# Editing a nanobody against a DUF3343 protein

The target was a DUF3343 domain-containing protein from a Clostridiales bacterium.

Target sequence: MSQVLYTFSSSHTAMEAELLCEEMGHPCRLIPLPSMISAGCGLALLCPAASRGAVAGLLRQHQLETEGLYAGAGKVWEEMRDDLP

The binder was a 126-residue nanobody with this starting sequence: QVQLQESGGGLVQAGGSLRLSCAASGSTSNIRIMGWYRQAPGKEREFVAGILSAGDAQYADSVKGRFTISRDNAKNTVYLQMNSLKPEDTAVYYCAVRLDGSRRGPLKNAGAYDYWGQGTQVTVSS

Backbone model:
Amino acid sequence: MSQVLYTFSSSHTAMEAELLCEEMGHPCRLIPLPSMISAGCGLALLCPAASRGAVAGLLRQHQLETEGLYAGAGKVWEEMRDDLP
Amino acid sequence: QVQLQESGGGLVQAGGSLRLSCAASGSTSNIRIMGWYRQAPGKEREFVAGILSAGDAQYADSVKGRFTISRDNAKNTVYLQMNSLKPEDTAVYYCAVRLDGSRRGPLKNAGAYDYWGQGTQVTVSS
């Protein structure tokens, strides 16, 4: 789809990921964790699909572990397994 | 409060090399970003290179492949290795830093930096 969504174990990690992406010029933003992915409260990082490779590399370099990666558009998300750190 | 001191500028012939240094002193325990900007006479200040504490770097297109930014976190010092210099590189070069937690924005945005050095002149003759 046109977007990817990274999920994290904590809001602190999600906020650090957003900060790094902004610094390196990637147009990512935090959104509330979609309810179809988790019933709990939390934050996820929404990125353009075209930025996925660069963002994954950035997060890995900074040891910011993700719990999941989803592809989608709007409210429909499908889990991707190949880019999990 | 952070003070920045650039050094290493000077006069060099086209095709030559220079290495700029910028040492940060004062309240330096949490410097997140260090960067280099330059300003030629009659032009706006422009981004040259920036580097995160972890080593992630970005460059202006006009200097990619010729300039290399690096930093020594223990010395709170940033370096700019400038190779294959051209007369167009003639400018005053400024060091800049962002402290952790102080500002937001991309490395390439001058407004994202908290402190600026006095500048060092680089002159490239043909």
């Amino acid at each position: 789809m046109s977007q990817v969504l990274y999920t994290f174990s904590s809001s602190h990690t999600a906020m650090e990921a957003e900060l790094l992406c902004e610094e390196m010029g990637h147009p990512c933003r935090l959104i509330p964790l979609p309810s179809m992915i988790s019933a709990g409260c939390g934050l996820a990082l929404l990125c353009p699909a075209a930025s996925r490779g660069a963002v994954a590399g950035l997060l890995r370099q900074h040891q910011l572990e993700t719990e999941g990666l989803y592809a989608g558009a709007g409210k429909v998300w499908e889990e991707m397994r190949d880019d999990l750190p | 409060q952070v003070q920045l001191q650039e050094s290493g500028g000077g006069l060099v012939q086209a095709g030559g090399s220079l290495r700029l240094s910028c040492a940060a002193s004062g309240s330096t325990s949490n410097i997140r970003i260090m960067g280099w900007y330059r300003q030629a006479p009659g032009k706006e200040r422009e981004f040259v290179a920036g580097i995160l504490s972890a080593g992630d770097a970005q460059y202006a297109d006009s200097v990619k492949g010729r300039f290399t930014i690096s930093r020594d976190n223990a010395k709170n010092t940033v370096y700019l290795q400038m190779n294959s210099l051209k007369p167009e590189d003639t400018a005053v070069y400024y060091c800049a830093v962002r402290l952790d937690g102080s500002r937001r924005g991309p490395l390439k945005n001058a407004g994202a930096y908290d402190y600026w050095g006095q500048g060092t002149q680089v002159t490239v003759s043909s």

The site was a helical surface where the target's acidic Glu16, Glu18, Glu22 and Glu23 lay alongside Leu19, Met24 and His62. The nanobody reached it with all three binding loops, CDR1, CDR2 and CDR3. Residues are numbered sequentially along each chain, and every edit is to the binder. All structures and binding outcomes here came from computation, with nothing measured.

1. Computed for L52F with Q58E: weaker binding than the starting design. In CDR2, Leu52 had rested against target Glu23 and Met24, and the larger phenylalanine also reached Leu20 and His62. However, the binder's Glu58 lost the hydrogen bond that glutamine had donated to the target's Met24 backbone. That loss, plus added negative charge near an acidic surface, may have outweighed the extra packing.

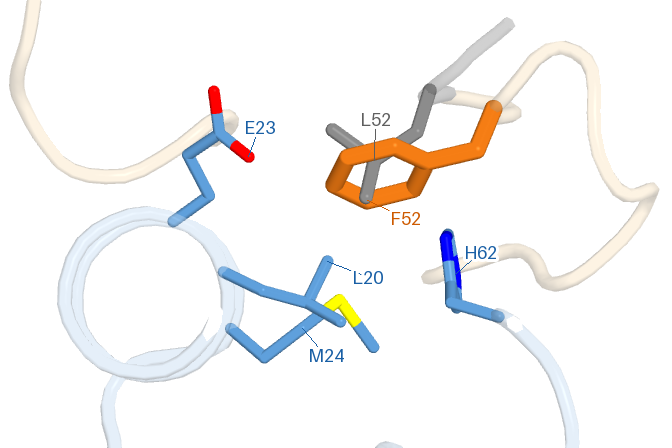
L52F beside target Leu20, Glu23, Met24 and His62, with the old side chain gray, the new one orange and the target's residues blue. Throughout, dashed lines are the polar contacts of just the one model drawn; the text counts only contacts that most of the models share.

2. I33E with R104Q rendered the binder far less potent in the prediction, with no reliable pose. Ile33 in CDR1 had lain against target Glu23, while Arg104 in CDR3 had formed salt bridges with target Glu18 and Glu22. Adding an acid and removing a positive charge probably both suited these glutamates poorly.

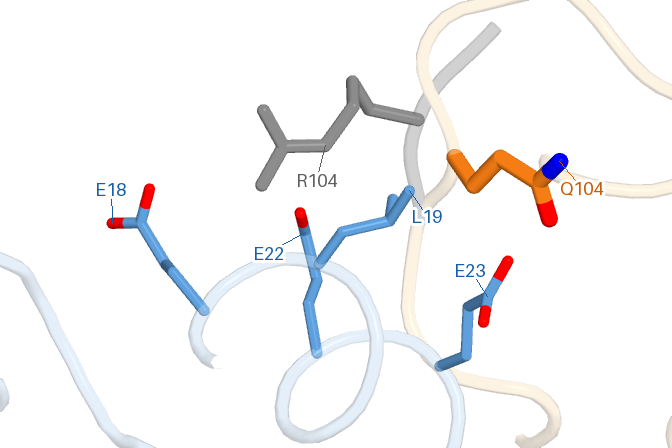
R104Q near target Glu18, Leu19, Glu22 and Glu23.

3. Predicted affinity after G105N and L107I stood far below that of the starting design, and the complex could not be placed confidently. In CDR3, Gly105 had only grazed target Glu22 and Glu23, while Leu107 had made a backbone-to-backbone hydrogen bond with Glu23. Replacing flexible glycine, or branching a side chain close to the backbone, might have disturbed the loop shape behind that bond.

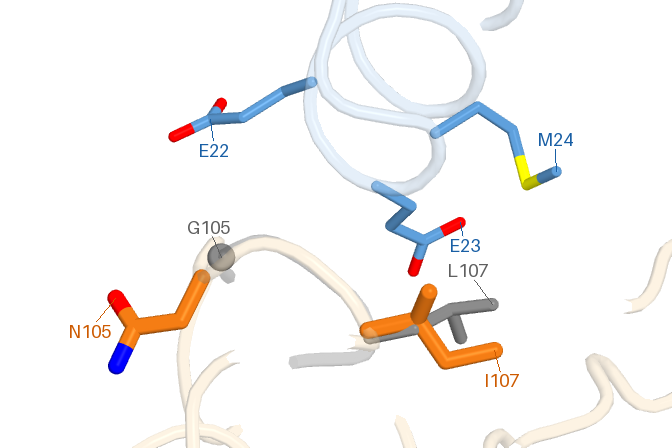
L107I and G105N near target Glu22, Glu23 and Met24.

4. Computed for R32Y with R104T: much weaker binding, without a dependable pose. Arg32 in CDR1 had paired with target Glu16 and Glu23 and lain against Leu19. With Arg104 also gone, the binder had lost its charged partners for three of the target's four nearby glutamates, a likely explanation.

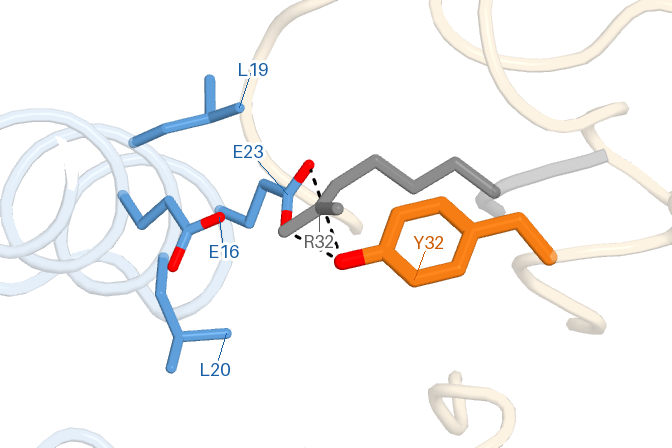
R32Y near target Glu16, Leu19, Leu20 and Glu23.

5. L52M with R104H made the modelled binder less potent. Met52 kept target Met24 and exchanged Glu23 for Leu20 and His62. His104, shorter than arginine and usually neutral, lost both salt bridges and only brushed target Leu19 and Glu22. Those missing charge pairs seemed the likelier cost, and the starting design remained the best so far.

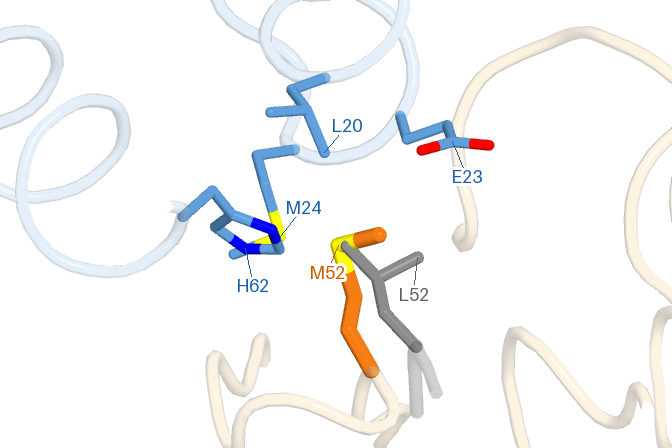
L52M beside target Leu20, Glu23, Met24 and His62.

6. Predicted affinity after A54L and Q58N stood above that of the starting design. In CDR2, Ala54 had scarcely reached target Gln61 and His62, whereas leucine packed against both and gained a backbone hydrogen bond to Gln61. The binder's Asn58 gave up packing on target Met24 but preserved the hydrogen bond to its backbone, and binder Asp56 gained contact with target Leu58. Fuller coverage of this edge plausibly helped, and both edits were carried forward.

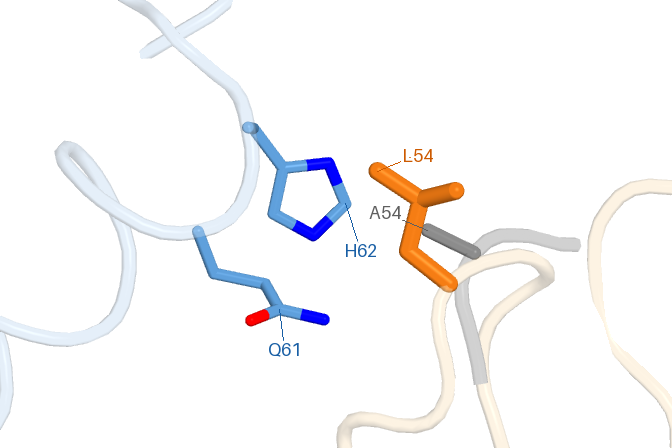
A54L beside target Gln61 and His62.

7. Computed for R98Y with G105S: far weaker binding than the best design so far. In CDR3, Arg98 had formed a salt bridge with target Glu23, but tyrosine found no lasting contact, and Ser105 merely skimmed Glu23. Target Glu16 also changed partners, from binder Arg32 to Arg104. The edits appeared to have unsettled the wider network of charges.

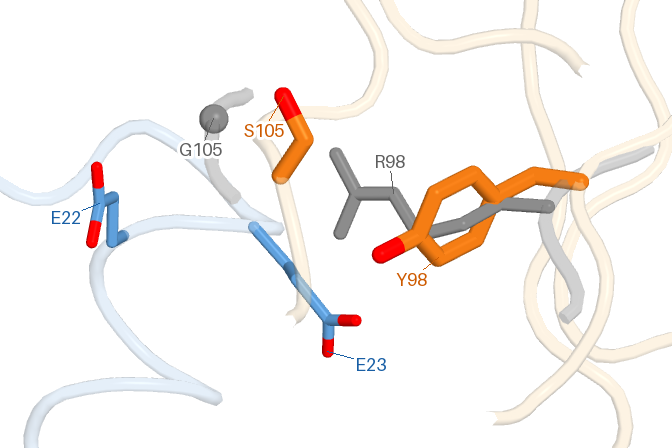
G105S and R98Y near target Glu22 and Glu23.

8. I33Y with D56T left the binder much less potent in the model, with no trustworthy pose. Asp56 in CDR2 had hydrogen-bonded to target His62 and nestled against target Met24 and Leu58. Threonine might have missed that geometry, or tyrosine might have crowded target Glu23, where Ile33 had fitted.

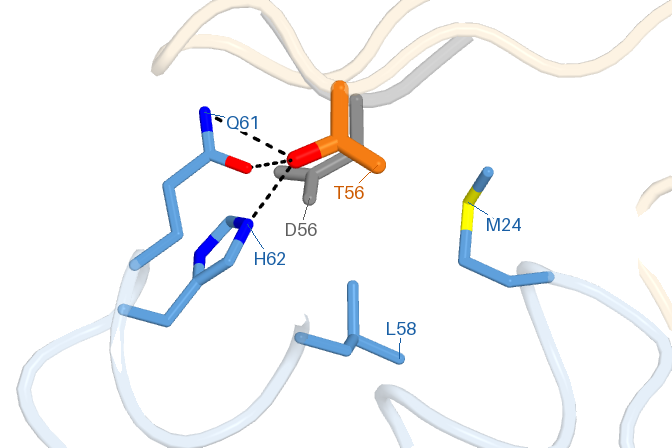
D56T near target Met24, Leu58, Gln61 and His62.

9. Predicted affinity after L107M and N109T rose above that of the best design so far. Met107 kept the backbone hydrogen bond with target Glu23, and position 109, also in CDR3, had no persistent target contact before or after. The contacts did not explain the gain. Both edits were kept.

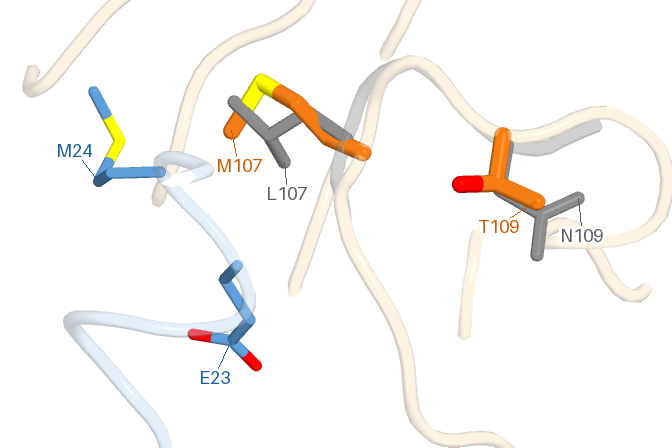
L107M and N109T with target Glu23 and Met24.

10. Computed for R32N with M107F: much weaker binding, and no settled pose. Short, neutral asparagine could not reproduce Arg32's salt bridges to target Glu16 and Glu23. A rigid ring at binder position 107 might also have hindered the backbone's approach to Glu23.

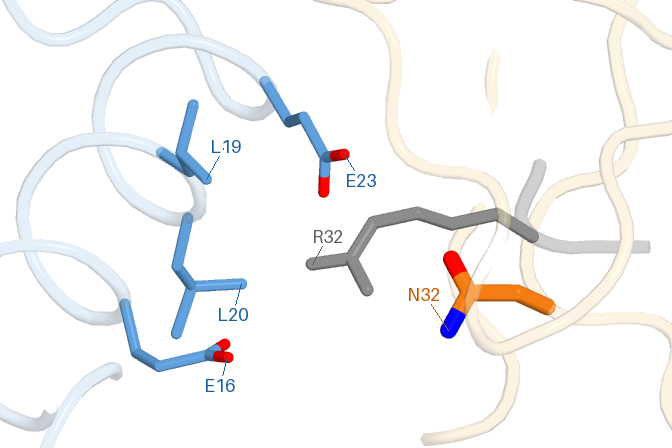
R32N near target Glu16, Leu19, Leu20 and Glu23.

11. L52M with D56Q rendered the binder far less potent by prediction. Met52 added contact with target Leu20, and Gln56 hydrogen-bonded to target Gln61 as well as His62, although binder Arg32 slipped off target Leu19. These contacts did little to explain so large a drop: a busier interface was not necessarily a more favorable one.

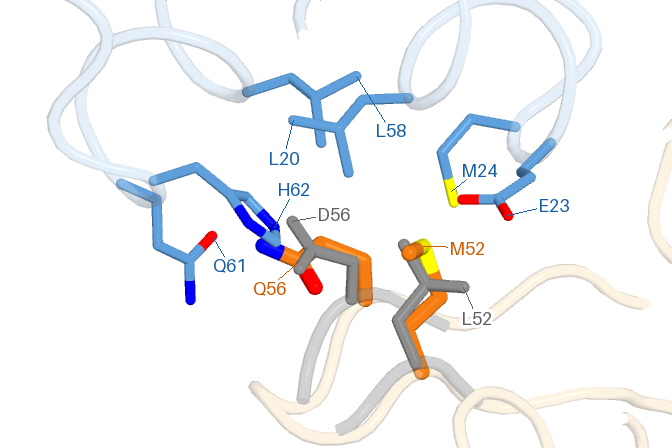
D56Q and L52M among target Leu20, Glu23, Met24, Leu58, Gln61 and His62.

12. Expected affinity after R32N and L52F stood far below that of the best design so far, with the pose unresolved. Phe52 had allowed a defined complex in variant 1, whereas every variant lacking Arg32 had failed to give one. That pointed toward the lost salt bridges with target Glu16 and Glu23, though Arg32 was never changed alone.

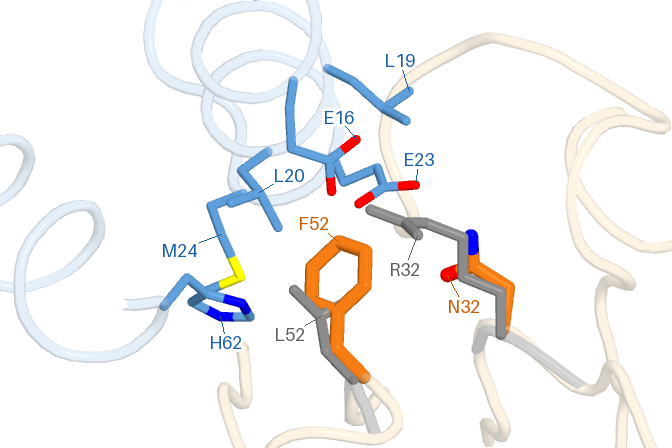
L52F and R32N laid onto the earlier design's pose, near target Glu16, Leu19, Leu20, Glu23, Met24 and His62.

13. Computed for G105N with P106R: far weaker binding, with no convincing placement. Both original CDR3 residues had only light contact with target Glu22 and Glu23. Arginine offered a complementary charge, but replacing a glycine-proline pair may have reshaped the turn between the binder's Arg104 and Met107.

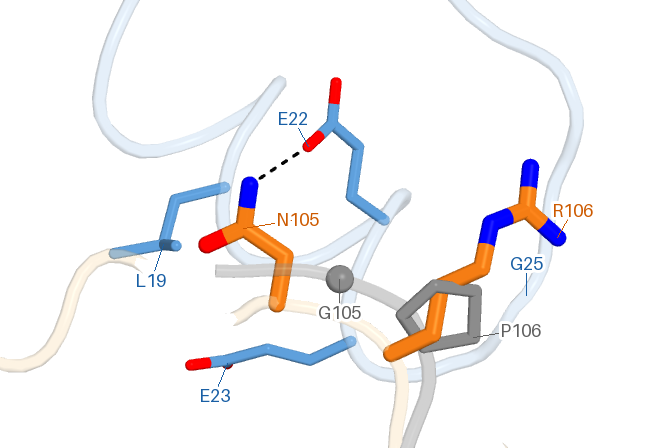
P106R and G105N near target Leu19, Glu22, Glu23 and Gly25.

14. L54A with D56E lowered the binder's predicted potency. Ala54 retained the backbone hydrogen bond to target Gln61 and contact with His62. Glu56 kept aspartate's charge and also reached Gln61, but lost the hydrogen bond to His62. The extra side-chain length may have misplaced the acid, although the smaller residue at 54 could also have contributed.

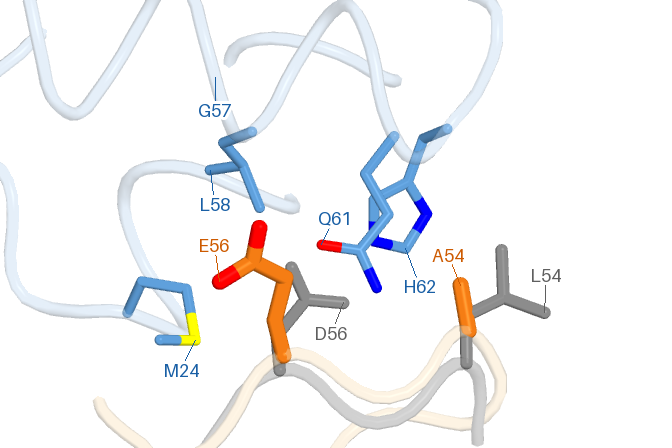
D56E and L54A near target Met24, Leu58, Gln61 and His62.

15. Modelled affinity after L54I and A57G stood below that of the best design so far. Ile54 still leaned on target His62 but lost the backbone hydrogen bond to Gln61. The binder's Gly57 gave up alanine's faint contact with target Met24, and Asp56 came away from target Leu58. Earlier branching in isoleucine, or added flexibility from glycine, may have shifted CDR2.

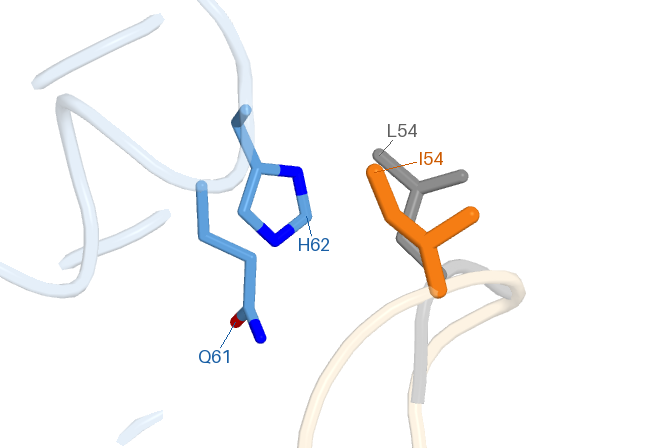
L54I beside target Gln61 and His62.

16. Computed for G105R with P106H: much weaker binding, again without a reliable pose. Two bulky side chains replaced compact residues that had skirted target Glu22 and Glu23. As in variant 13, positive charge did not rescue the design, suggesting that shape mattered more in this turn.

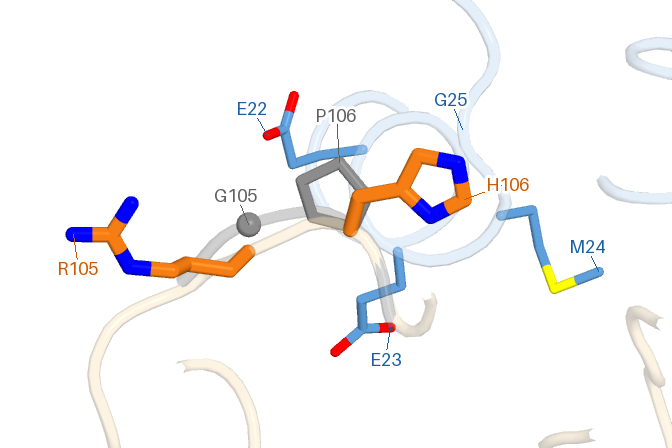
P106H and G105R near target Glu22, Glu23, Met24 and Gly25.

17. L54I with P106V made the binder far less potent in the prediction, and its position became uncertain. Ile54 had been compatible with a defined pose in variant 15, so suspicion fell on valine, whose branched side chain may have fitted poorly in the turn beside target Glu22 and Glu23.

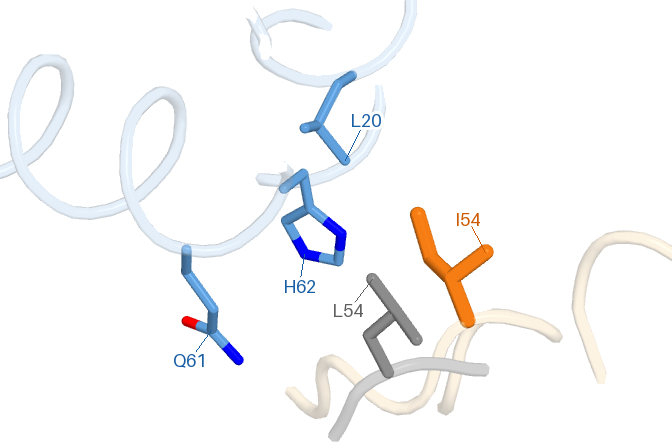
L54I near target Leu20, Gln61 and His62.

18. Predicted affinity after S53R and P106G stood above that of the best design so far. Position 53 in CDR2 made no steady contact as either residue, and Gly106 grazed target Glu22 and Glu23 as proline had. The contacts left the gain unexplained, though a freer turn or longer-range attraction to the acidic site might have helped. Both edits were carried forward.

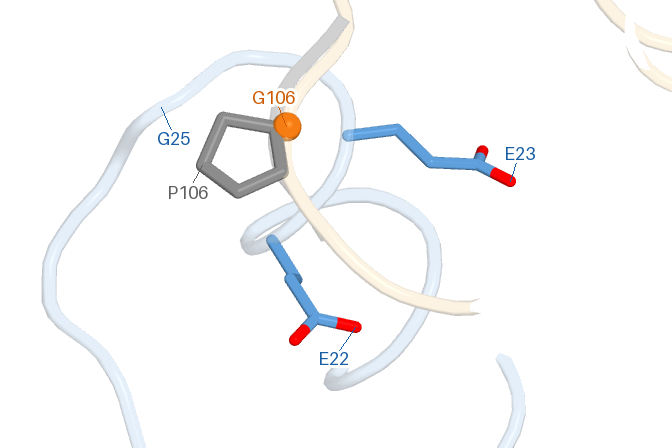
P106G near target Glu22, Glu23 and Gly25.

19. Computed for D56F with G106L: far weaker binding, with no credible pose. Phenylalanine could not supply Asp56's hydrogen bond to target His62, and leucine put bulk into the CDR3 turn beside target Glu22 and Glu23. Either could have been responsible, and neither edit was kept.

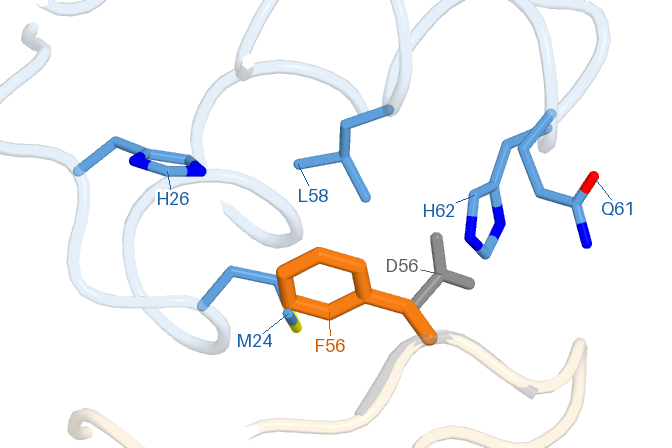
D56F laid onto the earlier design's pose, near target Met24, His26, Leu58, Gln61 and His62.

The best design overall was variant 18, carrying S53R, A54L, Q58N, P106G, L107M and N109T. It was predicted to bind far better than the start, with moderate confidence in its interface.

Final sequence: QVQLQESGGGLVQAGGSLRLSCAASGSTSNIRIMGWYRQAPGKEREFVAGILRLGDANYADSVKGRFTISRDNAKNTVYLQMNSLKPEDTAVYYCAVRLDGSRRGGMKTAGAYDYWGQGTQVTVSS

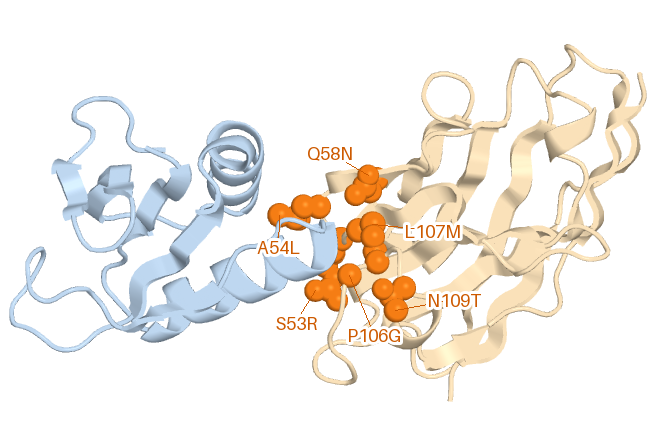
The final complex, with the target pale blue, the binder pale orange and side chains that differ from the start as orange spheres.

Because edits came in pairs, the lessons for single positions remained inferences. The predictions favored arginines at binder positions 32, 98 and 104, pairing with target Glu16, Glu22 and Glu23. Target Glu23 was the hub, also meeting the binder's Ile33, Leu52 and Met107 backbone. In CDR2, they favored leucines at 52 and 54 for packing against target Met24 and His62 respectively, a short aspartate at 56 bonding to His62, and a neutral amide at 58 bonding to the Met24 backbone. In CDR3, they favored glycine at 105, glycine or proline at 106, and methionine or leucine at 107. The changes to avoid, by these predictions, were removing the interface arginines, adding acids at 33 or 58, replacing Asp56, and crowding the CDR3 turn, even with positive charge.